# Side-chain substitutions in a nanobody against SufE

The target was the cysteine desulfuration protein SufE from Devosia.

Target sequence: MTQPQAFQDIADNLAFLDDWEDRLNYLIELGQALPDMPETDKSAENKVKGCVSNVWLVSSVDRSSGAPVMRFRGQSDAIITKGLVAVLIALYSDRPAAEIAETDAIEWFKKVGLSEHLGMQRSNGLVAMVNRIRTEGKALS

Starting nanobody, numbered sequentially along the chain: QLQLVESGGGLVQAGGSMRLSCAASRNIGTYLMGWHRQAPGKQRELVAKIRGTSTVYADSVKGRFTISRDNTKNTVYLQMNSLKVEDTAVYYCAAFSEDIYKVYWGQGTQVTVSS

Computed backbone of the complex, before any changes:
């Protein structure tokens, strides 16, 4: 399946940036570009369980093409986690639910070497976010 | 839009030397410049990068390879000495703009080190 352009751009940049300091600065920049989220969206229902920091994820479904297409908005109060949210939105948003269900972001993070520098808490939080996104995709497939 | 063209690759015996060049279509003074390589069946990996006077090298090439640039010629170089068979790869020039977070890649040049 063709990866979204926004994600491909992130992957290309990370292929060039090889050390953790440069990658961290890039992740922070990505997170700072996330749109603001209204306080009404920062609810218990939208909060991702299993993250040490606060992470909110809001999904919507567009069935106008016949198949369900999902879109995501997300935020976090932790500076690095915001960057992880931004990467996941770039990968998963504006895609058919069936494709979302079958896309393993965790494997990509391992392949590019990001997961080894995240630490246990952030790695567990990343898994929680990916599982929630993929579960929502499966439910709509 | 920045274009990068690599040259200088080819066949060389182990222990030999080779210099790669990367010509840019415009001024490179504000870019983070680098060389990456991809061996058959492997992922692309960093070889060397340069920002201003600061250089970083992969452990596998440290002490053998030298990255340099000539901003008046919009050119980046990779001097490769004491070449090993495991250095065989396609070598790619790259330029990264920190202003817009955009990487530009060249098409690559083949380096083959024979025993």
């Amino acid at each position: 399946m063709t990866q979204p352009q926004a994600f491909q751009d992130i992957a290309d940049n990370l292929a060039f940036l090889d050390d953790w300091e440069d990658r961290l600065n890039y992740l922070i920049e990505l997170g700072q570009a996330l749109p603001d989220m209204p306080e009404t969206d920062k609810s218990a229902e939208n909060k991702v369980k299993g993250c040490v920091s606060n992470v909110w994820l809001v999904s919507s479904v567009d069935r106008s093409s016949g198949a369900p297409v999902m879109r995501f908005r997300g935020q976090s109060d932790a500076i690095i986690t915001k960057g992880l949210v931004a990467v996941l939105i770039a990968l998963y948003s504006d895609r058919p639910a069936a494709e979302i269900a079958e896309t393993d972001a965790i494997e990509w993070f391992k392949k590019v070497g990001l997961s080894e520098h995240l630490g246990m808490q952030r790695s567990n939080g990343l898994v929680a976010m990916v599982n929630r996104i993929r579960t929502e995709g499966k439910a709509l497939s | 839009q920045l274009q990068l063209v690599e040259s200088g690759g080819g066949l060389v015996q182990a222990g030999g030397s080779m210099r790669l060049s990367c010509a840019a279509s415009r001024n490179i003074g504000t870019y983070l410049m680098g060389w990456h390589r991809q061996a058959p069946g492997k992922q692309r990996e960093l070889v060397a990068k340069i920002r201003g006077t600061s250089t970083v090298y992969a452990d596998s090439v440290k002490g053998r390879f030298t990255i340099s640039r000539d901003n008046t010629k919009n050119t980046v170089y990779l001097q490769m000495n004491s070449l090993k068979v495991e250095d065989t790869a396609v070598y790619y020039c790259a330029a990264f703009s920190e202003d817009i977070y955009k990487v530009y890649w060249g098409q690559g040049t083949q380096v083959t080190v024979s025993s």

Every structure here was predicted, and every binding outcome was inferred from those predictions rather than measured.

## The binder's CDR1 and CDR3

Think of the first design, Gly34Asp in the binder's CDR1 with Tyr101Asn in CDR3, as a predicted downgrade from the starting nanobody, which served as the initial reference. Gly34 had only grazed target Phe16, while Tyr101 had rested against target Tyr26 and Glu29 and made a backbone hydrogen bond to target Asn13. The variant could not be placed reliably on SufE. A charge beside a nonpolar ring or the loss of the tyrosine's surface could have been responsible, and neither substitution was kept.

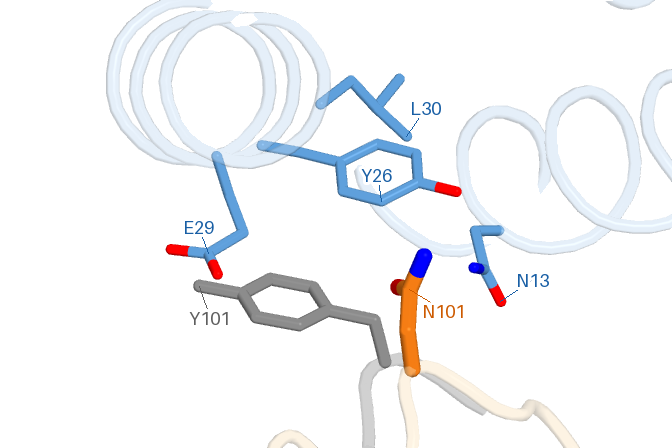
Tyr101Asn, overlaid on the reference pose near target Asn13, Tyr26, Glu29 and Leu30, with the old side chain in gray, the new in orange and target residues in blue. In every panel, a dashed line is a polar contact in that particular model; some don't hold up in repeat predictions, and the text doesn't count them.

For Leu32Ile in CDR1, predicted binding was higher, and this design became the reference. Both side chains lay against target Phe16, so the contacts alone did not explain the gain. Isoleucine is as large as leucine but branches nearer the backbone, which may have given a closer fit to the ring.

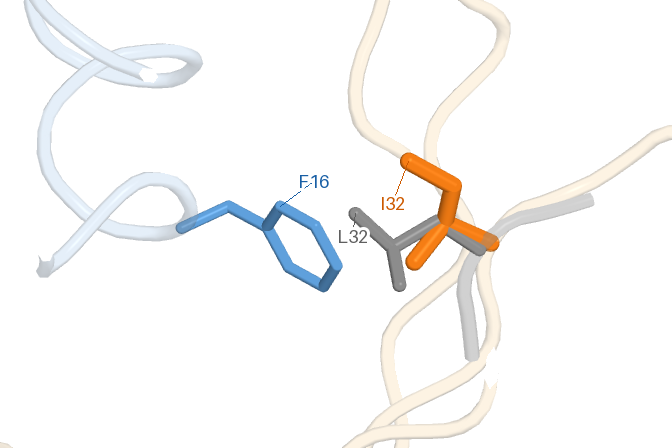
Leu32Ile beside target Phe16.

The next change was Val103Thr in CDR3, and the modelled hold on the target was tighter. Valine had touched target Asp12, Asn13 and Phe16, with a backbone hydrogen bond to Asn13. Threonine, similar in shape but carrying a hydroxyl, showed only hydrogen bonding to Asn13.

The whole pose also shifted. In the binder's framework, Gln43 met target Trp108, Arg44 formed a salt bridge with target Asp12, and Leu46 moved from target Asp18 to Ala15. Binder Lys49 lost its salt bridge to target Asp22, and binder Trp105 left target Ala15. The benefit may therefore have come from the new seating as much as from the hydroxyl. This design became the reference.

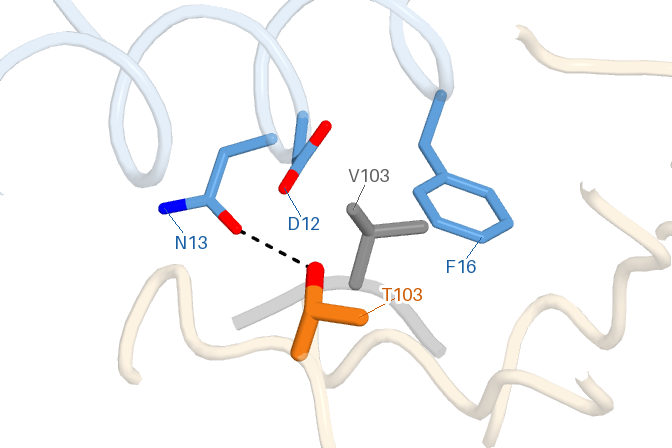
Val103Thr with target Asp12, Asn13 and Phe16.

With Tyr101Phe in place, the binder appeared to match the reference in predicted binding. Phenylalanine preserved the backbone hydrogen bond to target Asn13 and the contacts with Tyr26 and Glu29, and it also reached target Leu17 and Asn25. The tyrosine hydroxyl thus seemed dispensable as long as a ring remained. The extra contacts brought no clear advantage, and Tyr101 stayed.

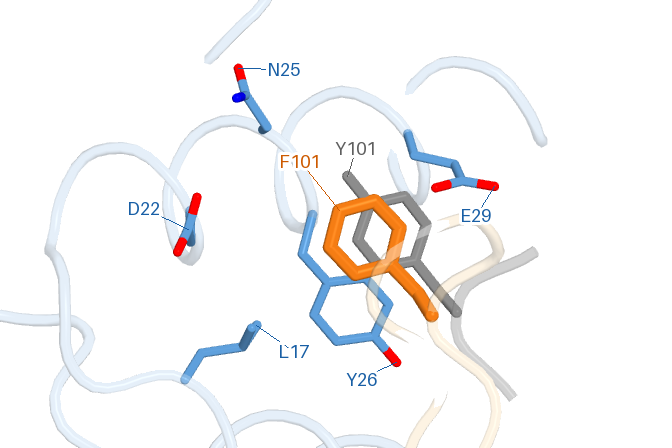
Tyr101Phe among target Leu17, Asp22, Asn25, Tyr26 and Glu29.

## CDR2 and the start of CDR3

Think of Arg51Leu in CDR2 with Phe96Asn in CDR3 as a large downgrade to predicted binding. Arg51 had paired with target Asp22 in the starting design but had no stable partner in the reference. Phe96 had covered target Asn13, Phe16 and Leu17. The variant gave no trustworthy pose and was set aside. Putting a small polar amide against that largely nonpolar patch was a plausible cause, although the two substitutions were not separated.

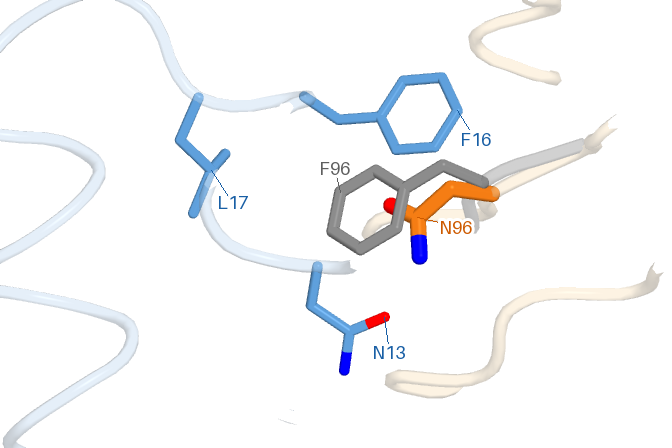
Phe96Asn, overlaid on the reference pose, with target Asn13, Phe16 and Leu17.

For Phe96Pro with Tyr101Ala, computed binding was far lower, and the reference stood. This design removed both the ring that lay over target Asn13, Phe16 and Leu17 and the ring that met target Tyr26 and Glu29. Its placement on SufE was uncertain. The smaller side chains probably left much of that surface uncovered, and proline may also have distorted the CDR3 backbone.

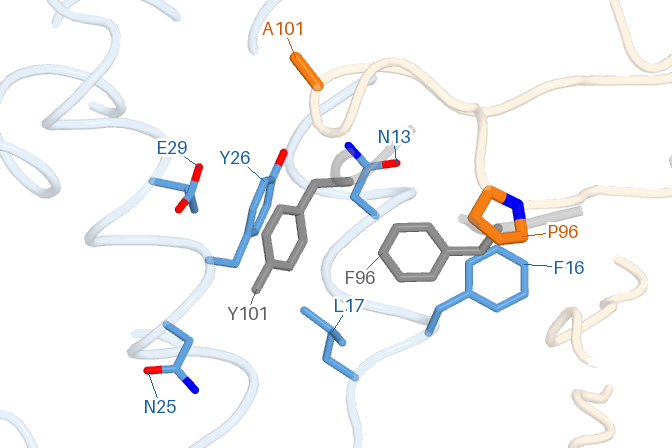
Phe96Pro and Tyr101Ala, overlaid on the reference pose, with target Asn13, Phe16, Leu17, Asn25, Tyr26 and Glu29.

Changing CDR3 by Ala94Leu made the predicted hold far looser. The alanine's methyl group had sat against target Phe16, whereas the leucine variant found no dependable binding position. Since binder Ile32 and Phe96 already bordered the same ring, there was probably too little room for a larger side chain, however hydrophobic. Ala94 was retained.

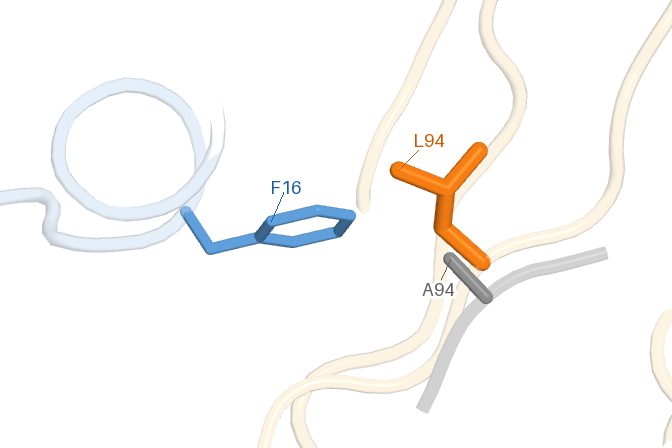
Ala94Leu next to target Phe16.

With Lys49Ala in CDR2, the binder was predicted to fall far short of the reference. The lysine had hydrogen-bonded to the backbone of target Ala15 and Phe16, leaned on Phe16 and formed a salt bridge with target Asp18. Lysine suits such a site because its hydrocarbon stem ends in a charged hydrogen-bond donor. Alanine kept only the nonpolar contact with Phe16. A restored salt bridge between binder Arg51 and target Asp22 evidently did not compensate, and Lys49 stayed.

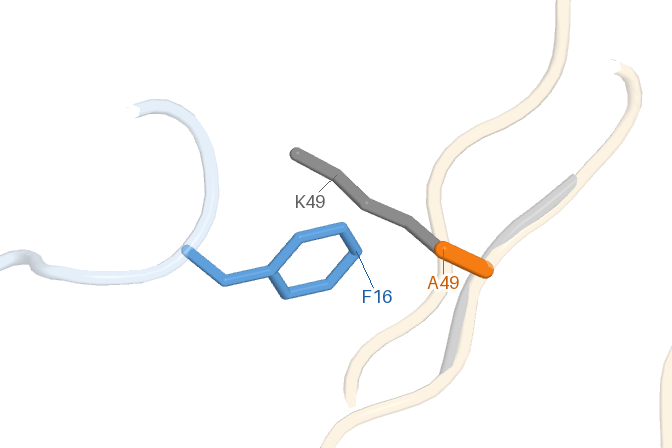
Lys49Ala beside target Phe16, with the earlier binder overlaid on the new pose.

## The CDR3 loop and CDR1 position 32

Think of Asp99Ser with Lys102Gln, both in CDR3, as an upgrade to predicted binding. Position 99 had no lasting contact with SufE before or after, and position 102 only brushed target Asn13 in either form. Elsewhere, binder Tyr101 gained target Asn25, and binder Gln43 traded target Trp108 for Thr2. The direct contacts offered no explanation, though removing the two charges may have altered how the loop settled. Both substitutions were carried forward in the new reference.

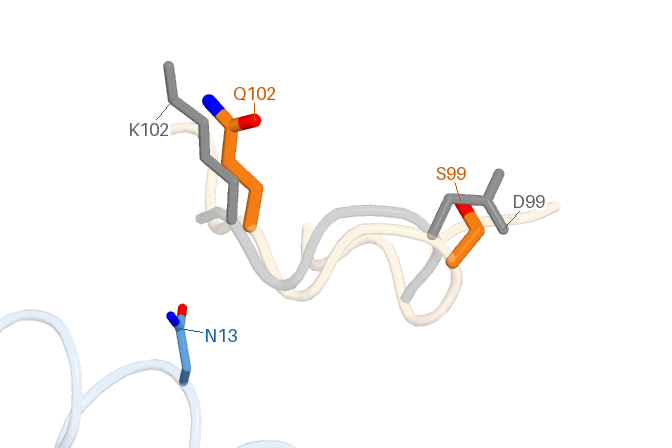
Asp99Ser and Lys102Gln, shown with target Asn13.

For Ile32Lys, modelled binding was far lower. Like isoleucine, the lysine touched target Phe16, and it added a hydrogen bond to that residue's backbone and a salt bridge to target Asp18. Meanwhile, binder Gln43 lost target Thr2 and binder Tyr101 lost target Asn25. The new polar bonds may not have repaid the cost of burying a charge, especially as binder Lys49 already used the same partners. Ile32 was kept.

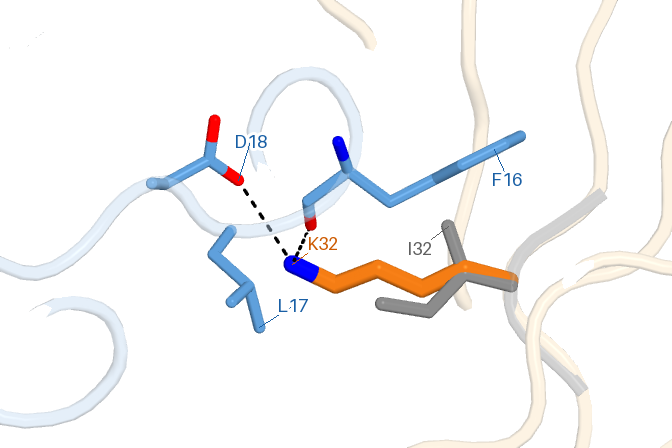
Ile32Lys with target Phe16, Leu17 and Asp18.

The next design combined Ile32Leu with Thr103Ser, and its expected hold was much looser. Leucine still met target Phe16 and serine still hydrogen-bonded to target Asn13. Only the contact between binder Gln43 and target Thr2 disappeared, which hardly explained so large a drop. Leucine had already ranked below isoleucine at position 32, and serine lacks the methyl group that may have steadied threonine, but their shares could not be separated. The reference was unchanged.

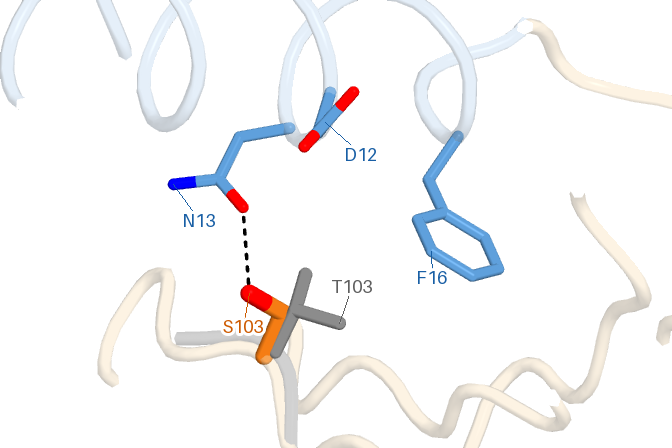
Thr103Ser near target Asp12, Asn13 and Phe16.

With Ile32Leu and Ala94Pro in place, the binder appeared in the predictions to underperform the reference by a wide margin. Both positions remained against target Phe16. Around them, binder Leu46 lost target Ala15, binder Tyr101 lost target Leu17, and binder Gln43 moved from target Thr2 to Trp108. Proline lacks a backbone amide hydrogen and may have disturbed the strand leading into CDR3, adding to any cost of the leucine. Neither substitution was adopted.

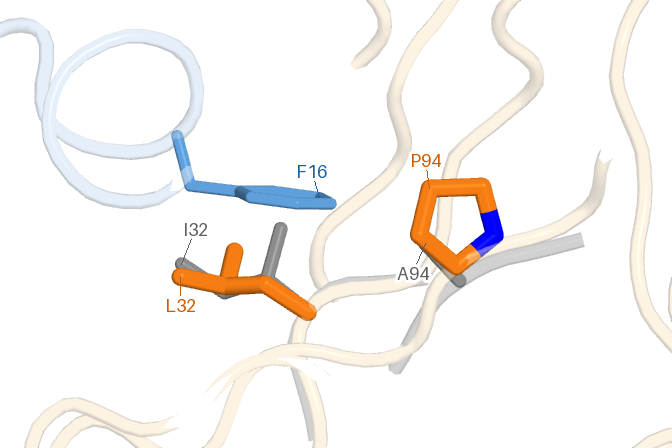
Ile32Leu and Ala94Pro around target Phe16.

## CDR2 and the aromatic stretch of CDR3

Think of Lys49Ile as a steep downgrade to computed binding. No reliable complex emerged for this design. Isoleucine offered more nonpolar bulk than alanine had, but it likewise could neither donate side-chain hydrogen bonds to the backbone of target Ala15 and Phe16 nor pair with target Asp18. Together, the two variants suggested that the lysine's charged tip mattered, and Lys49 remained.

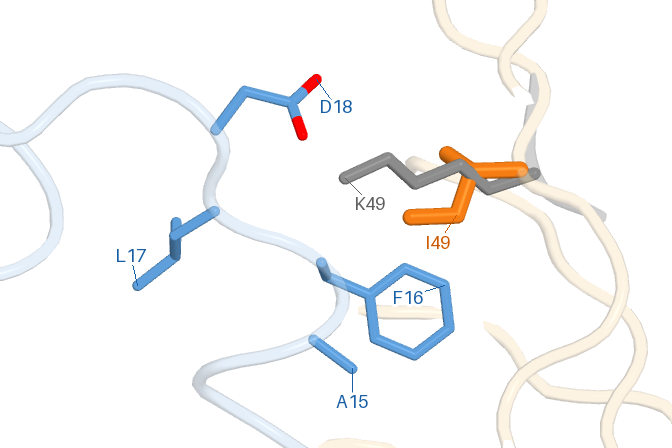
Lys49Ile, overlaid on the reference pose, with target Ala15, Phe16, Leu17 and Asp18.

For Phe96Met, predicted binding was much lower. Methionine reached the same target residues as phenylalanine, namely Asn13, Phe16 and Leu17, while binder Tyr101 slipped away from target Asn25. Touching the same neighbours did not guarantee the same fit: a flexible chain probably substituted poorly for a flat, rigid ring beside target Phe16. The reference kept Phe96.

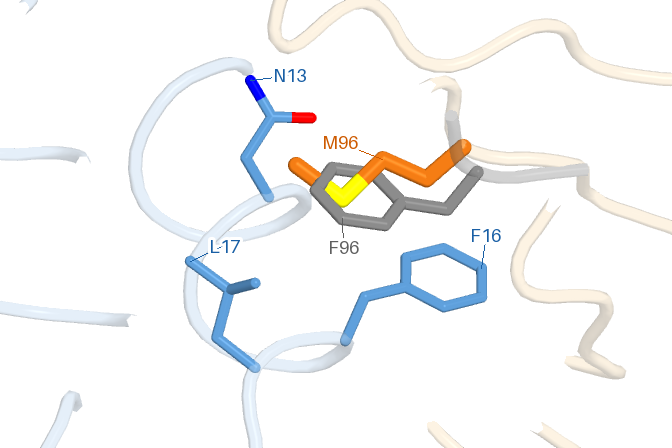
Phe96Met against target Asn13, Phe16 and Leu17.

Pairing Val56Leu in CDR2 with Tyr101Gly left the modelled hold far looser. Val56 had made only glancing contact with target Asp18, whereas Tyr101 had spread across target Leu17, Asn25, Tyr26 and Glu29. The variant could not be positioned with confidence and was dropped. Glycine both removed the ring and allowed more backbone freedom, making it the likelier cause, though Val56Leu was not tested alone.

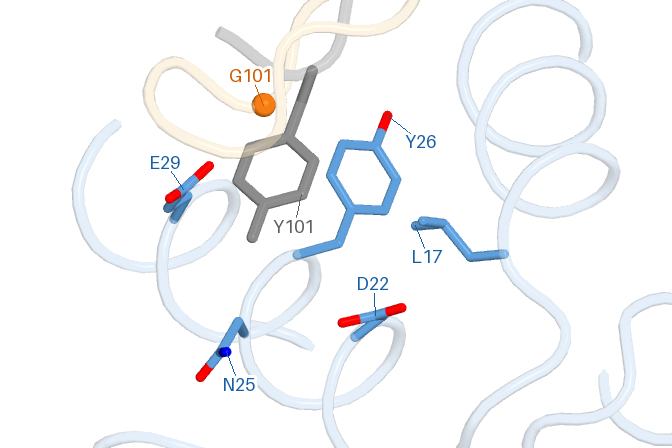
Tyr101Gly with target Leu17, Asp22, Asn25, Tyr26 and Glu29.

With Tyr101His in place, the binder was predicted to bind about as well as the reference. Histidine kept the backbone hydrogen bond to target Asn13 and the contacts with Leu17 and Tyr26, gave up Asn25, and hydrogen-bonded to Glu29. Binder Gln43 also gained target Trp108, and binder Glu98 no longer sat near the like charge of target Asp22. A smaller, more polar ring therefore seemed acceptable, but without a net gain Tyr101 stayed.

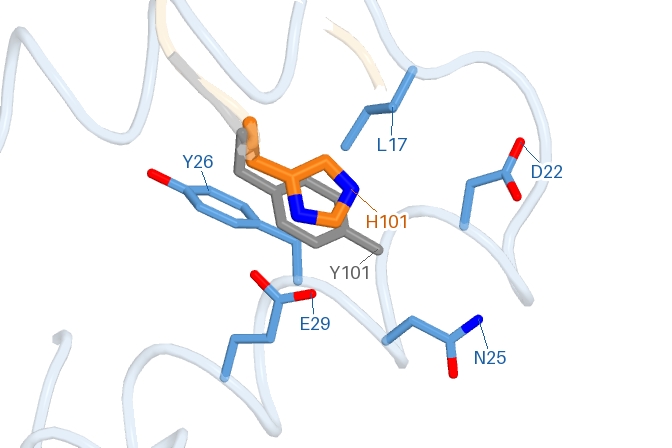
Tyr101His among target Leu17, Asp22, Asn25, Tyr26 and Glu29.

Think of Phe96Leu as a major downgrade to expected binding. Leucine stayed against target Phe16 and Leu17 but no longer reached Asn13. Binder Arg51 regained its salt bridge with target Asp22, and binder Gln43 lost target Thr2. As with methionine, hydrophobicity alone seemed insufficient without the breadth of the ring, and Phe96 was retained.

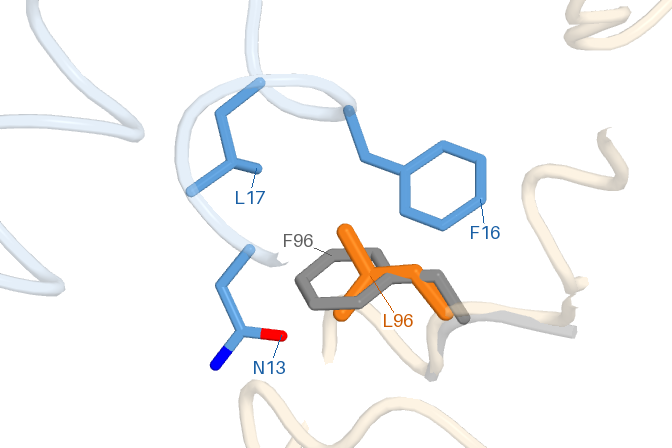
Phe96Leu beside target Asn13, Phe16 and Leu17.

For Gln102Leu in CDR3, predicted binding was steady. Either side chain only skimmed target Asn13, which probably explained why polar and nonpolar residues were both tolerated. Binder Tyr101 lost its contacts with target Leu17 and Asn25 at no evident cost, suggesting that these were secondary. The reference kept Gln102.

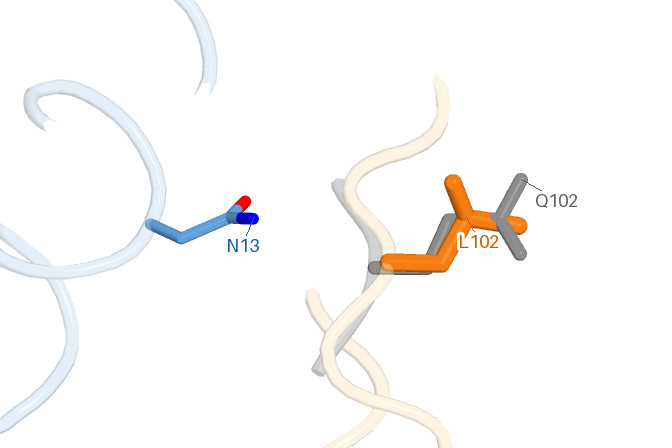
Gln102Leu near target Asn13.

## The interface as a whole

The best design overall was the ninth, which carried Leu32Ile, Asp99Ser, Lys102Gln and Val103Thr. It ranked far above the start in predicted binding, and its interface was modelled with moderate confidence.

Final sequence: QLQLVESGGGLVQAGGSMRLSCAASRNIGTYIMGWHRQAPGKQRELVAKIRGTSTVYADSVKGRFTISRDNTKNTVYLQMNSLKVEDTAVYYCAAFSESIYQTYWGQGTQVTVSS

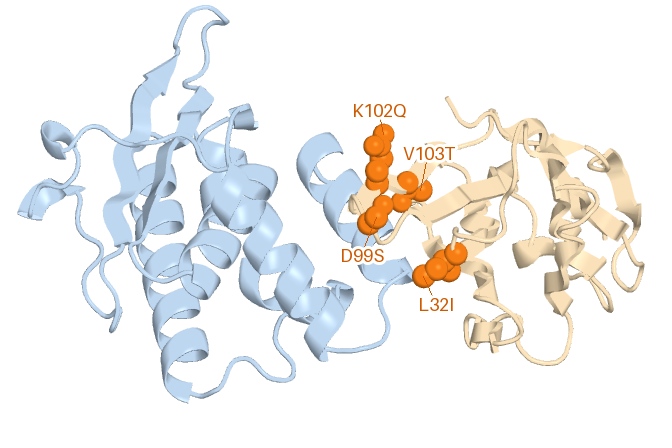
The final complex, with SufE in pale blue, the nanobody in pale orange and the side chains that differ from the start as orange spheres.

The predictions favored a binder that enclosed target Phe16 with closely fitting side chains: isoleucine at 32, a small alanine at 94 and phenylalanine at 96, alongside framework His36. They also favored lysine at 49, which linked the target backbone at Ala15 and Phe16 to the acidic Asp18. Position 101 suited an aromatic ring facing target Tyr26 and Glu29, with tyrosine, phenylalanine and histidine ranking alike, and position 103 suited a threonine hydrogen-bonded to target Asn13.

At the edge, the uncharged Ser99 and Gln102 were favored as a pair, and position 102 also accepted leucine. Binder Arg44 paired with target Asp12, and binder Gln43, Leu46 and Trp105 added further contacts, but these framework positions were never varied.

The predictions argued against a lysine at 32, extra bulk at 94, removing the charged tip at 49 and replacing the ring at 96, even with another hydrophobic side chain. Designs with proline at 94 or 96, aspartate at 34, serine at 103 or no ring at 101 were also disfavored, although each of those changes was seen only alongside another substitution.